Mutating a minibinder against a DUF4440 protein

The starting design was a 90-residue minibinder, modelled with its first helix and the edge of its sheet against the target, a DUF4440 domain-containing protein from Cytophagales. Every structure described here, like every gain, loss or tie in binding, is a computational estimate rather than a measurement.

Target sequence: MKKVFFSVALLLLANLSGFAQKDMKTAIVAANQKFMDALAKGATTMGSLYTTDAQLFPPNSDIIQGSTAIGTFWKGGFDSGLKWAKLETLEATQEGEVIVEVGRYTLYTTNDVQIDMGKYIVIWKQEKGDWKLHRDIFNTNAPQAGTASK

Starting binder: MAAERRRRAIAEAERFGAAFRARFPDFDYRLLFFAAENENGEEVFHLRVYIAGTPEEQERRVRAARRFAARFFGRNGDARRFRLRVRPPR

The binder's first strand paired with a target strand, with Leu31 and Phe33 making backbone hydrogen bonds to the target's Gln114 and resting their side chains on its Val113 and Ile115. From the helix, Glu14 reached the target's turn at Thr109 to Asn111, and Arg21 formed a salt bridge with the target's Asp112. Farther across the sheet, binder arginines 48, 85 and 87 hydrogen-bonded to the backbone of the target's C-terminal tail. This design served as the first running best.

1. The first design changed Phe33 to Trp and Phe34 to Gly in the binder's first strand. Phe33 had paired with the target's Gln114 and covered Ile115, while Phe34 lay on its Pro143. The predicted grip on the target loosened greatly, and no reliable complex emerged. The larger indole may have crowded the interface, or glycine may have made the pairing strand too flexible.

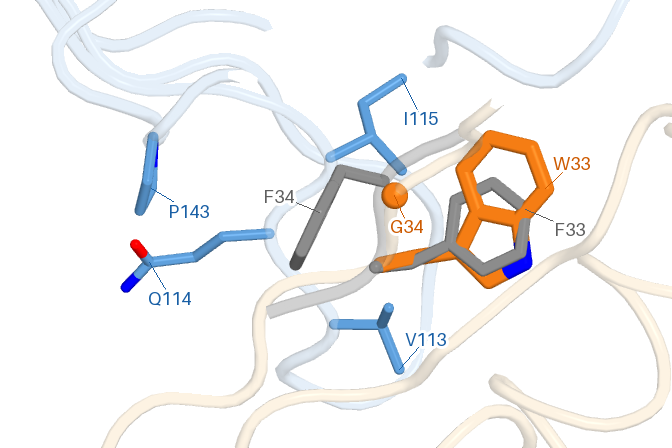
Phe33 to Trp and Phe34 to Gly near target Val113, Gln114, Ile115 and Pro143, with old side chains gray, new ones orange and target residues blue. These views use one predicted model apiece and draw its polar contacts as dashes; the description keeps to bonds found in a majority of the models.

2. Glu14 to Asp and Phe20 to Leu both lay in the first helix. Glu14 had hydrogen-bonded to the target's Thr109, Thr110 and Asn111; Phe20 had no lasting target contact. The predicted affinity far exceeded that of the starting design, and this became the running best. Asp14 concentrated its hydrogen bonds on Thr109 and Asn111, binder Ile10 shifted from the target's Thr109 to Ile115, and Arg21 lost its salt bridge. A shorter carboxylate plausibly fitted the turn better, although Leu20, still without target contact, could have helped from within the binder.

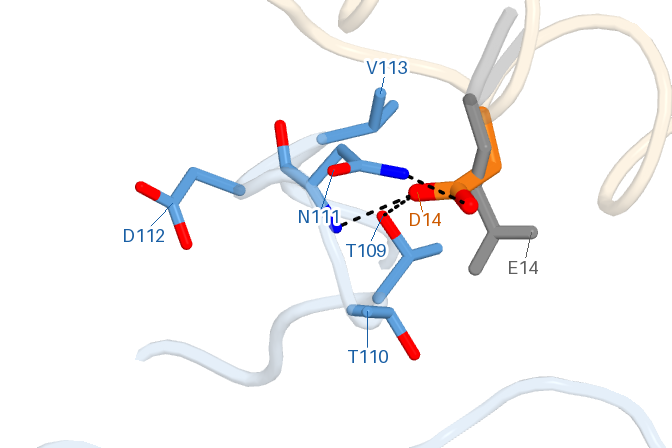
Glu14 to Asp beside target residues Thr109 through Val113.

3. Phe34 to Tyr and Ala36 to Phe altered the first strand, where Phe34 had rested on the target's Pro143 and Ala148, and Ala36 only grazed the tail. Predicted binding deteriorated. Tyr34 lay on the target's Ala142 and Pro143, and Phe36 on Ala145 and Ala148, while binder Arg30 lost its hydrogen bond to Gln114. Extra aromatic surface apparently earned little against a small-residue tail that is probably mobile.

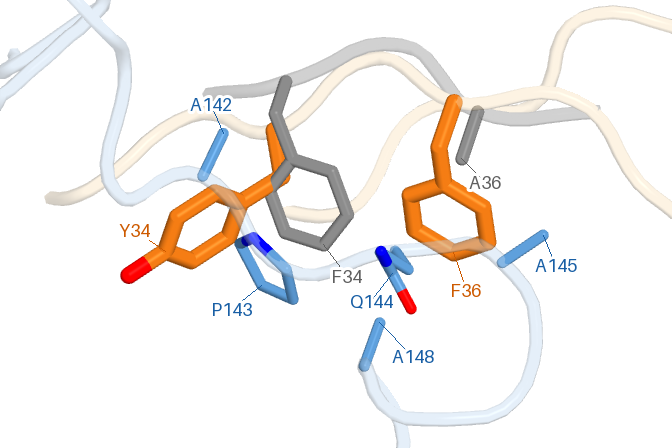
Phe34 to Tyr and Ala36 to Phe with target Ala142 through Ala145 and Ala148.

4. Leu31 to Phe replaced the strand residue lying on the target's Val113, and Arg90 to Lys changed the binder's last residue, which had no regular contact. The computed association was on par with the running best, which was retained. Phe31 preserved both the Val113 contact and the backbone pairing with Gln114, suggesting room for another large hydrophobic group. Binder Arg85 left the target's Ser149 at no evident cost.

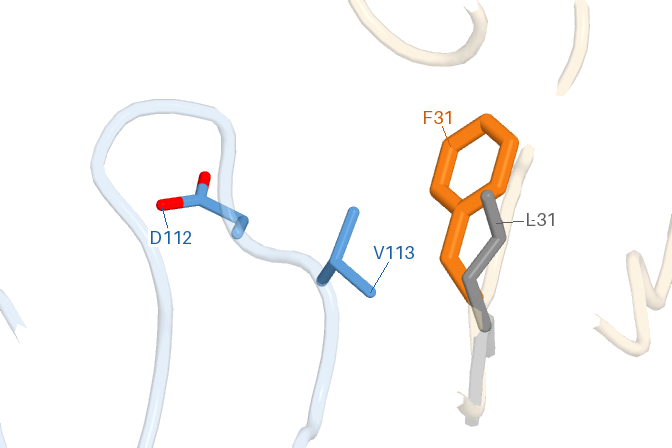
Leu31 to Phe next to target Asp112 and Val113.

5. Asp14 to Asn was combined with Arg48 to His. Asp14 had bonded to the target's Thr109 and Asn111, and Arg48, on the second strand, to the backbone of its Ala148. In the computed complex, the variant bound far less favorably than the running best. Asn14 held Thr109 but let go of Asn111, as did binder Ala18, and His48 made no sustained contact. A neutral amide may be a poorer acceptor for this turn than a carboxylate, though either mutation could have contributed.

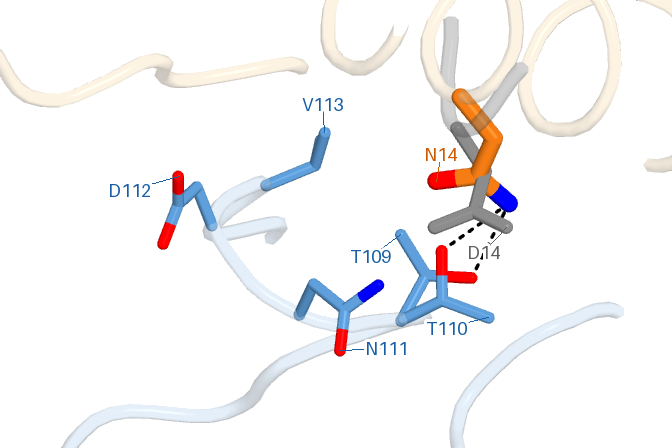
Asp14 to Asn at the target's Thr109 to Val113 segment.

6. Arg7 to Tyr changed a helix residue resting on the target's Ser80, and Arg48 to Val replaced the side chain bonded to its Ala148 backbone. The predicted verdict was reduced binding. Tyr7 still met Ser80, but Val48 made no stable contact, and binder Arg85 also released Ser149. Valine cannot donate a side-chain hydrogen bond, so a looser tail is one possible explanation.

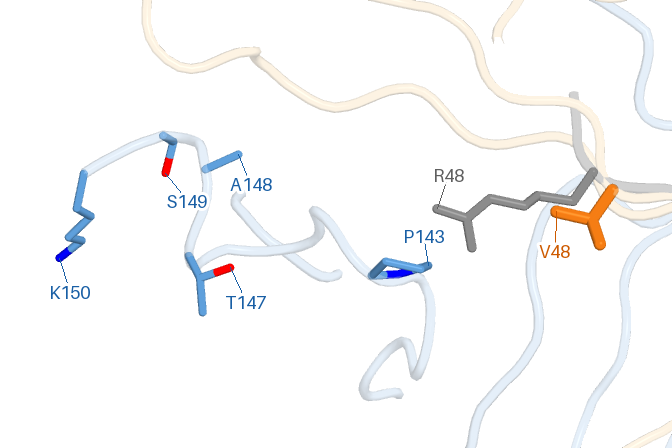
Arg48 to Val with target Pro143 and Thr147 through Lys150.

7. The helix mutations Asp14 to Gln and Arg21 to Gln replaced the carboxylate bonded to the target's Thr109 and Asn111 and an arginine that brushed Asn111 and Asp112. The modelled grip loosened sharply, leaving no trustworthy placement of the binder. Glutamine is both longer than aspartate and uncharged, which may have spoiled the fit to the turn, but the share due to Gln21 is unknown.

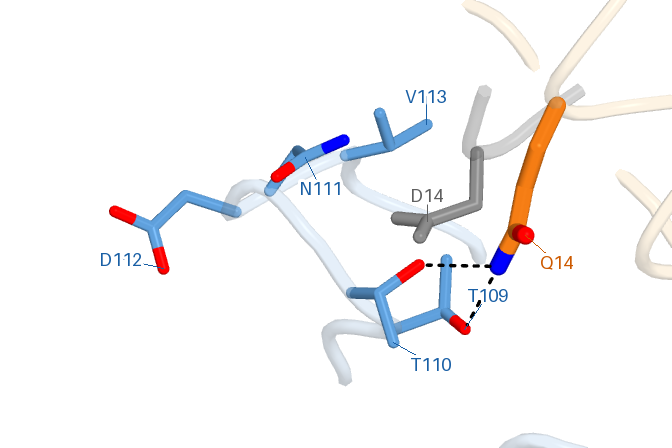
Asp14 to Gln alongside target Thr109 through Val113.

8. Ala13 to Leu, in the helix, and Ala36 to Val, in the first strand, enlarged two residues that had only skimmed the target, at Val113 and along the tail respectively. The expected affinity trailed far behind that of the running best, and the complex could not be modelled with confidence. Such light contacts explain little, though leucine may have been too bulky where the helix approached Val113.

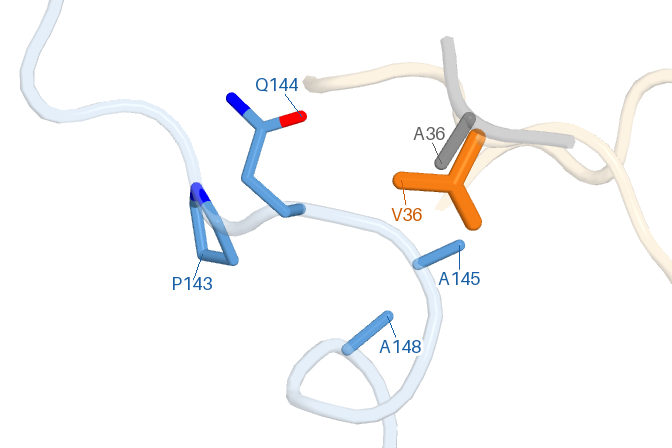
Ala36 to Val near target Pro143, Gln144, Ala145 and Ala148.

9. Asp14 to Glu restored the original side chain at the target's Thr109 and Asn111, while Ala35 to Gly changed a strand residue with no consistent target contact. Predicted binding deteriorated badly. Glu14 bonded to the turn much as it had at the start, and binder Ile10 slid from Ile115 back to Thr109, while Ala18 left Asn111. The extra methylene seemed to displace the helix, although glycine may also have weakened the strand.

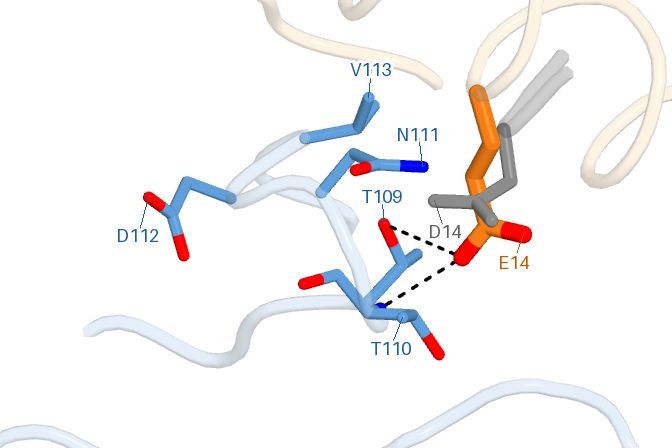
Asp14 to Glu facing target Thr109 through Val113.

10. Ala18 to Asn changed a helix residue nestled against the target's Asn111, and Arg48 to Pro replaced the strand residue bonded to its Ala148. The computed association was strongly disfavored relative to the running best, with no dependable binding mode. Proline lacks the backbone NH that a sheet uses and may have disturbed the fold; asparagine could also have crowded the turn.

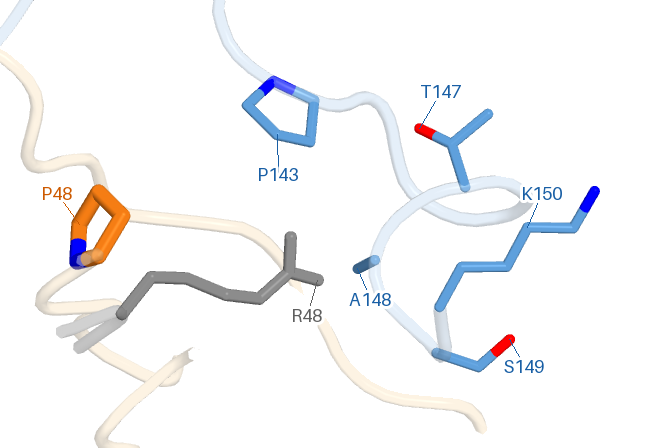
Arg48 to Pro, overlaid on the earlier design's pose, with target Pro143 and Thr147 through Lys150.

11. Leu31 to Ser came with Arg87 to Gln. Leu31 had covered the target's Val113 and paired with Gln114, while Arg87, on the third strand, bonded to the backbone of its Lys150. The variant was predicted to bind much less favorably than the running best, and its position on the target was uncertain. A small polar serine would leave Val113 poorly covered, a likelier cause than a change at the tail's tip, though the two were not separated.

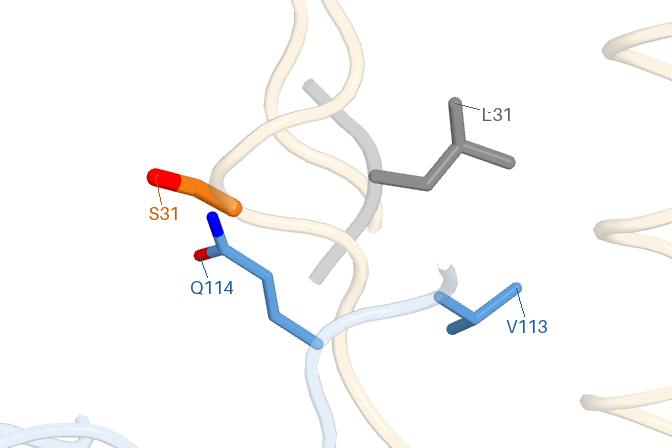
Leu31 to Ser, superimposed on the earlier design's pose, beside target Val113 and Gln114.

12. Arg30 to Leu and His46 to Glu both lay in the sheet, where Arg30 had leaned on and hydrogen-bonded to the target's Gln114, and His46 just reached Ala148. The computed verdict was weaker binding. Leu30 still touched Gln114 but could not hydrogen-bond through its side chain. Glu46 remained marginal, and binder Arg48 lost its bond to Ala148, perhaps because the new nearby acid competed for it.

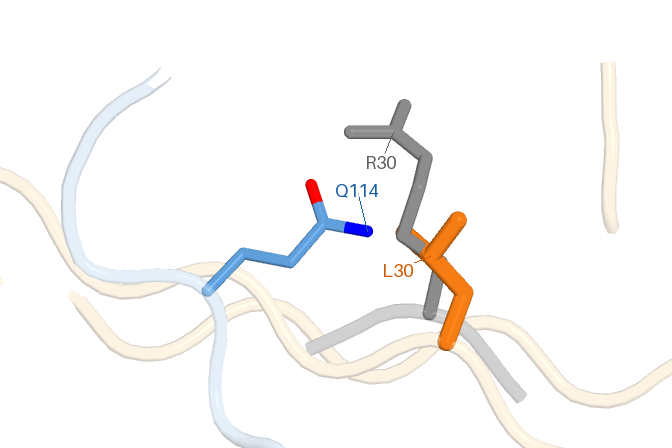
Arg30 to Leu against target Gln114.

13. Ile10 to Leu changed the helix residue on the target's Ile115, and Asp78 to Glu a loop residue with no persistent contact. The predicted grip neither tightened nor loosened, so the running best stood. Leu10 spread across the target's Gly81, Thr109 and Ile115, but binder Phe33 lost Ile115 and Arg30 its hydrogen bond to Gln114. The gains and losses may simply have cancelled.

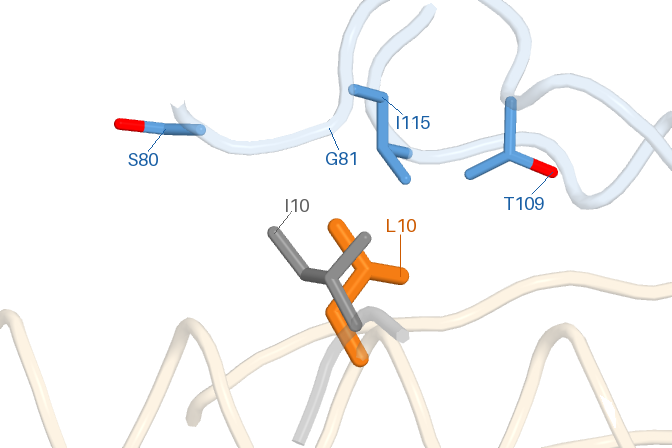
Ile10 to Leu among target Ser80, Gly81, Thr109 and Ile115.

14. Gly17 to Ala added a methyl group at a helix position without steady target contact, and Leu31 to Met replaced the side chain on the target's Val113. The predicted affinity exceeded that of the running best, and both mutations were carried forward. Ala17 lightly touched Asn111 and Val113, Met31 kept leucine's contacts, and binder Arg6 gained a hydrogen bond to the Ile115 backbone, although Arg30 lost its bond to Gln114. Alanine may have steadied the helix, or flexible methionine may have settled better around Val113.

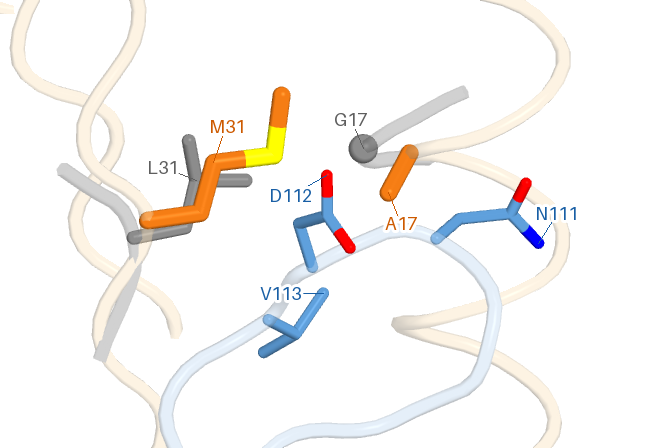
Leu31 to Met and Gly17 to Ala around target Asn111, Asp112 and Val113.

15. Arg6 to Ala and Ala17 to Val altered the helix residues that bonded to the target's Ile115 backbone and grazed its Asn111 and Val113, respectively. Predicted binding deteriorated severely, and no convincing complex formed. Alanine could not supply arginine's hydrogen bond, and branched valine, a poorer helix former, may have overfilled the space beside Val113.

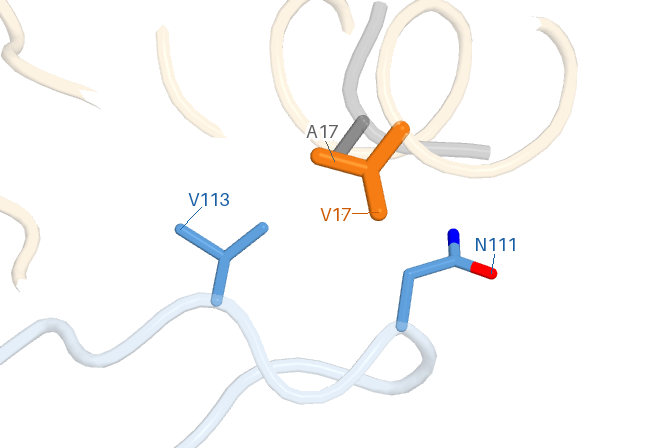
Ala17 to Val near target Asn111 and Val113.

16. Asp14 to Glu, at the target's Thr109 and Asn111, was now paired with Met31 to Phe, on its Val113. The modelled association was heavily disfavored relative to the running best. Phe31 kept methionine's contacts, whereas Glu14 leaned toward Thr110. Binder Arg6 and Ile10 both left Ile115, and Ala18 left Asn111. Since Phe31 had been tolerated in design 4, and the helix had lost similar contacts in design 9, glutamate was the likelier cause.

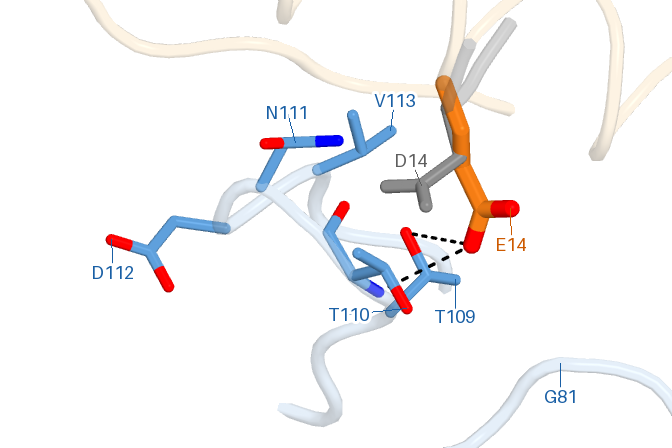
Asp14 to Glu with target Gly81 and Thr109 through Val113.

17. Arg7 to Met and Arg21 to Tyr replaced two helix arginines, one resting on the target's Ser80 and the other bonded to its Asn111 backbone. In the computed complex, this variant bound less favorably than the running best. Met7 kept Ser80, but Tyr21 merely lay against Asn111. Binder Arg6 lost its bond to Ile115, and Leu32 its contact with Met117. The lost hydrogen bonds may have mattered, as may the removal of positive charge near the target's Asp79 and Asp112.

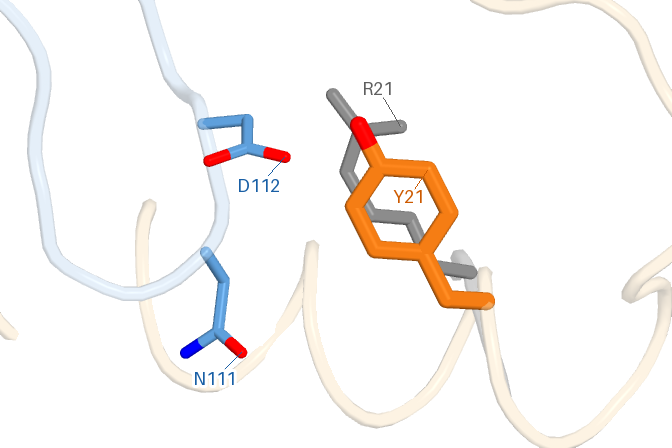
Arg21 to Tyr beside target Asn111 and Asp112.

18. Ala13 to Ser changed a helix residue just touching the target's Val113, and Phe33 to Arg replaced the strand residue that paired with Gln114 and covered Ile115. The predicted verdict was greatly reduced binding, without a credible docked arrangement. Both mutations brought polar groups to a hydrophobic patch, and burying a charge against Ile115 would probably be especially costly.

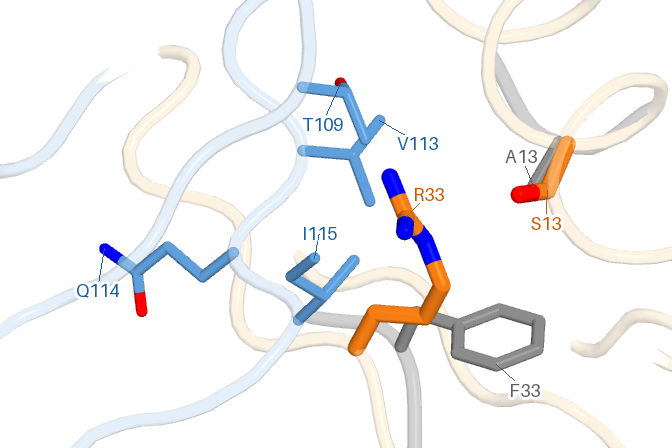
Phe33 to Arg and Ala13 to Ser, placed on the earlier design's pose, with target Thr109, Val113, Gln114 and Ile115.

19. Met31 to Lys changed the side chain on the target's Val113, and Arg48 to Tyr a second-strand residue that by now had no steady target contact. The predicted grip loosened drastically, and the binder had no well-defined position. Lysine has methionine's reach but ends in a charge, which probably suited Val113 poorly; Tyr48 may also have disturbed the binder's sheet.

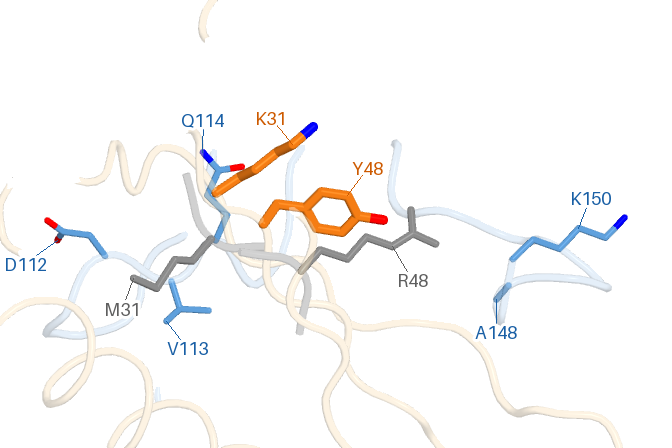
Met31 to Lys and Arg48 to Tyr, laid over the earlier design's pose, with target Asp112 through Gln114, Ala148 and Lys150.

The overall best was design 14, carrying Glu14 to Asp, Gly17 to Ala, Phe20 to Leu and Leu31 to Met. It had a confidently modelled interface and was predicted to bind far better than the starting design.

Final binder: MAAERRRRAIAEADRFAAALRARFPDFDYRMLFFAAENENGEEVFHLRVYIAGTPEEQERRVRAARRFAARFFGRNGDARRFRLRVRPPR

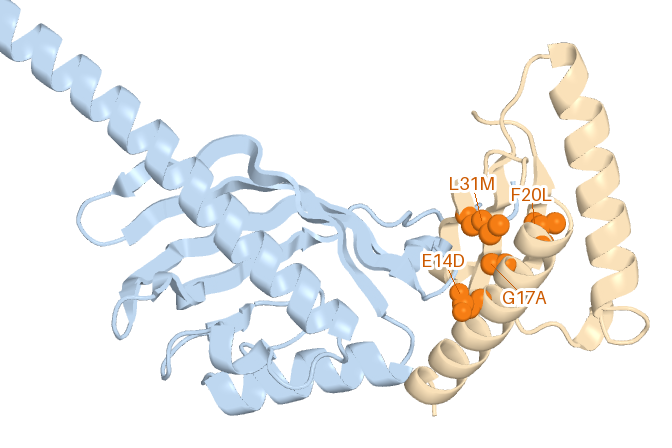
The whole final complex, with the target pale blue, the binder pale orange and side chains that differ from the start as orange spheres.

Mutations always came in pairs, so individual preferences remain inferences. The predictions favor a binder strand that pairs with the target's Gln114 and covers the neighboring valine and isoleucine with hydrophobic side chains: methionine, leucine or phenylalanine at binder position 31, and phenylalanine at 33. On the helix, they favor aspartate at 14 for the target's Thr109 and Asn111, isoleucine or leucine at 10 for Ile115, and small residues at 13, 17 and 18. Arginines at 6 and 21 offer hydrogen bonds to the target's backbone, with Arg7, Arg30 and Leu32 adding contacts to its Ser80, Gln114 and Met117.

The predictions argue against longer or neutral replacements for Asp14, polar or charged residues at 31 and 33, and glycine or proline substitutions in the sheet. They also give little reason to add bulk toward the target's tail, with which the final design kept no firm contact.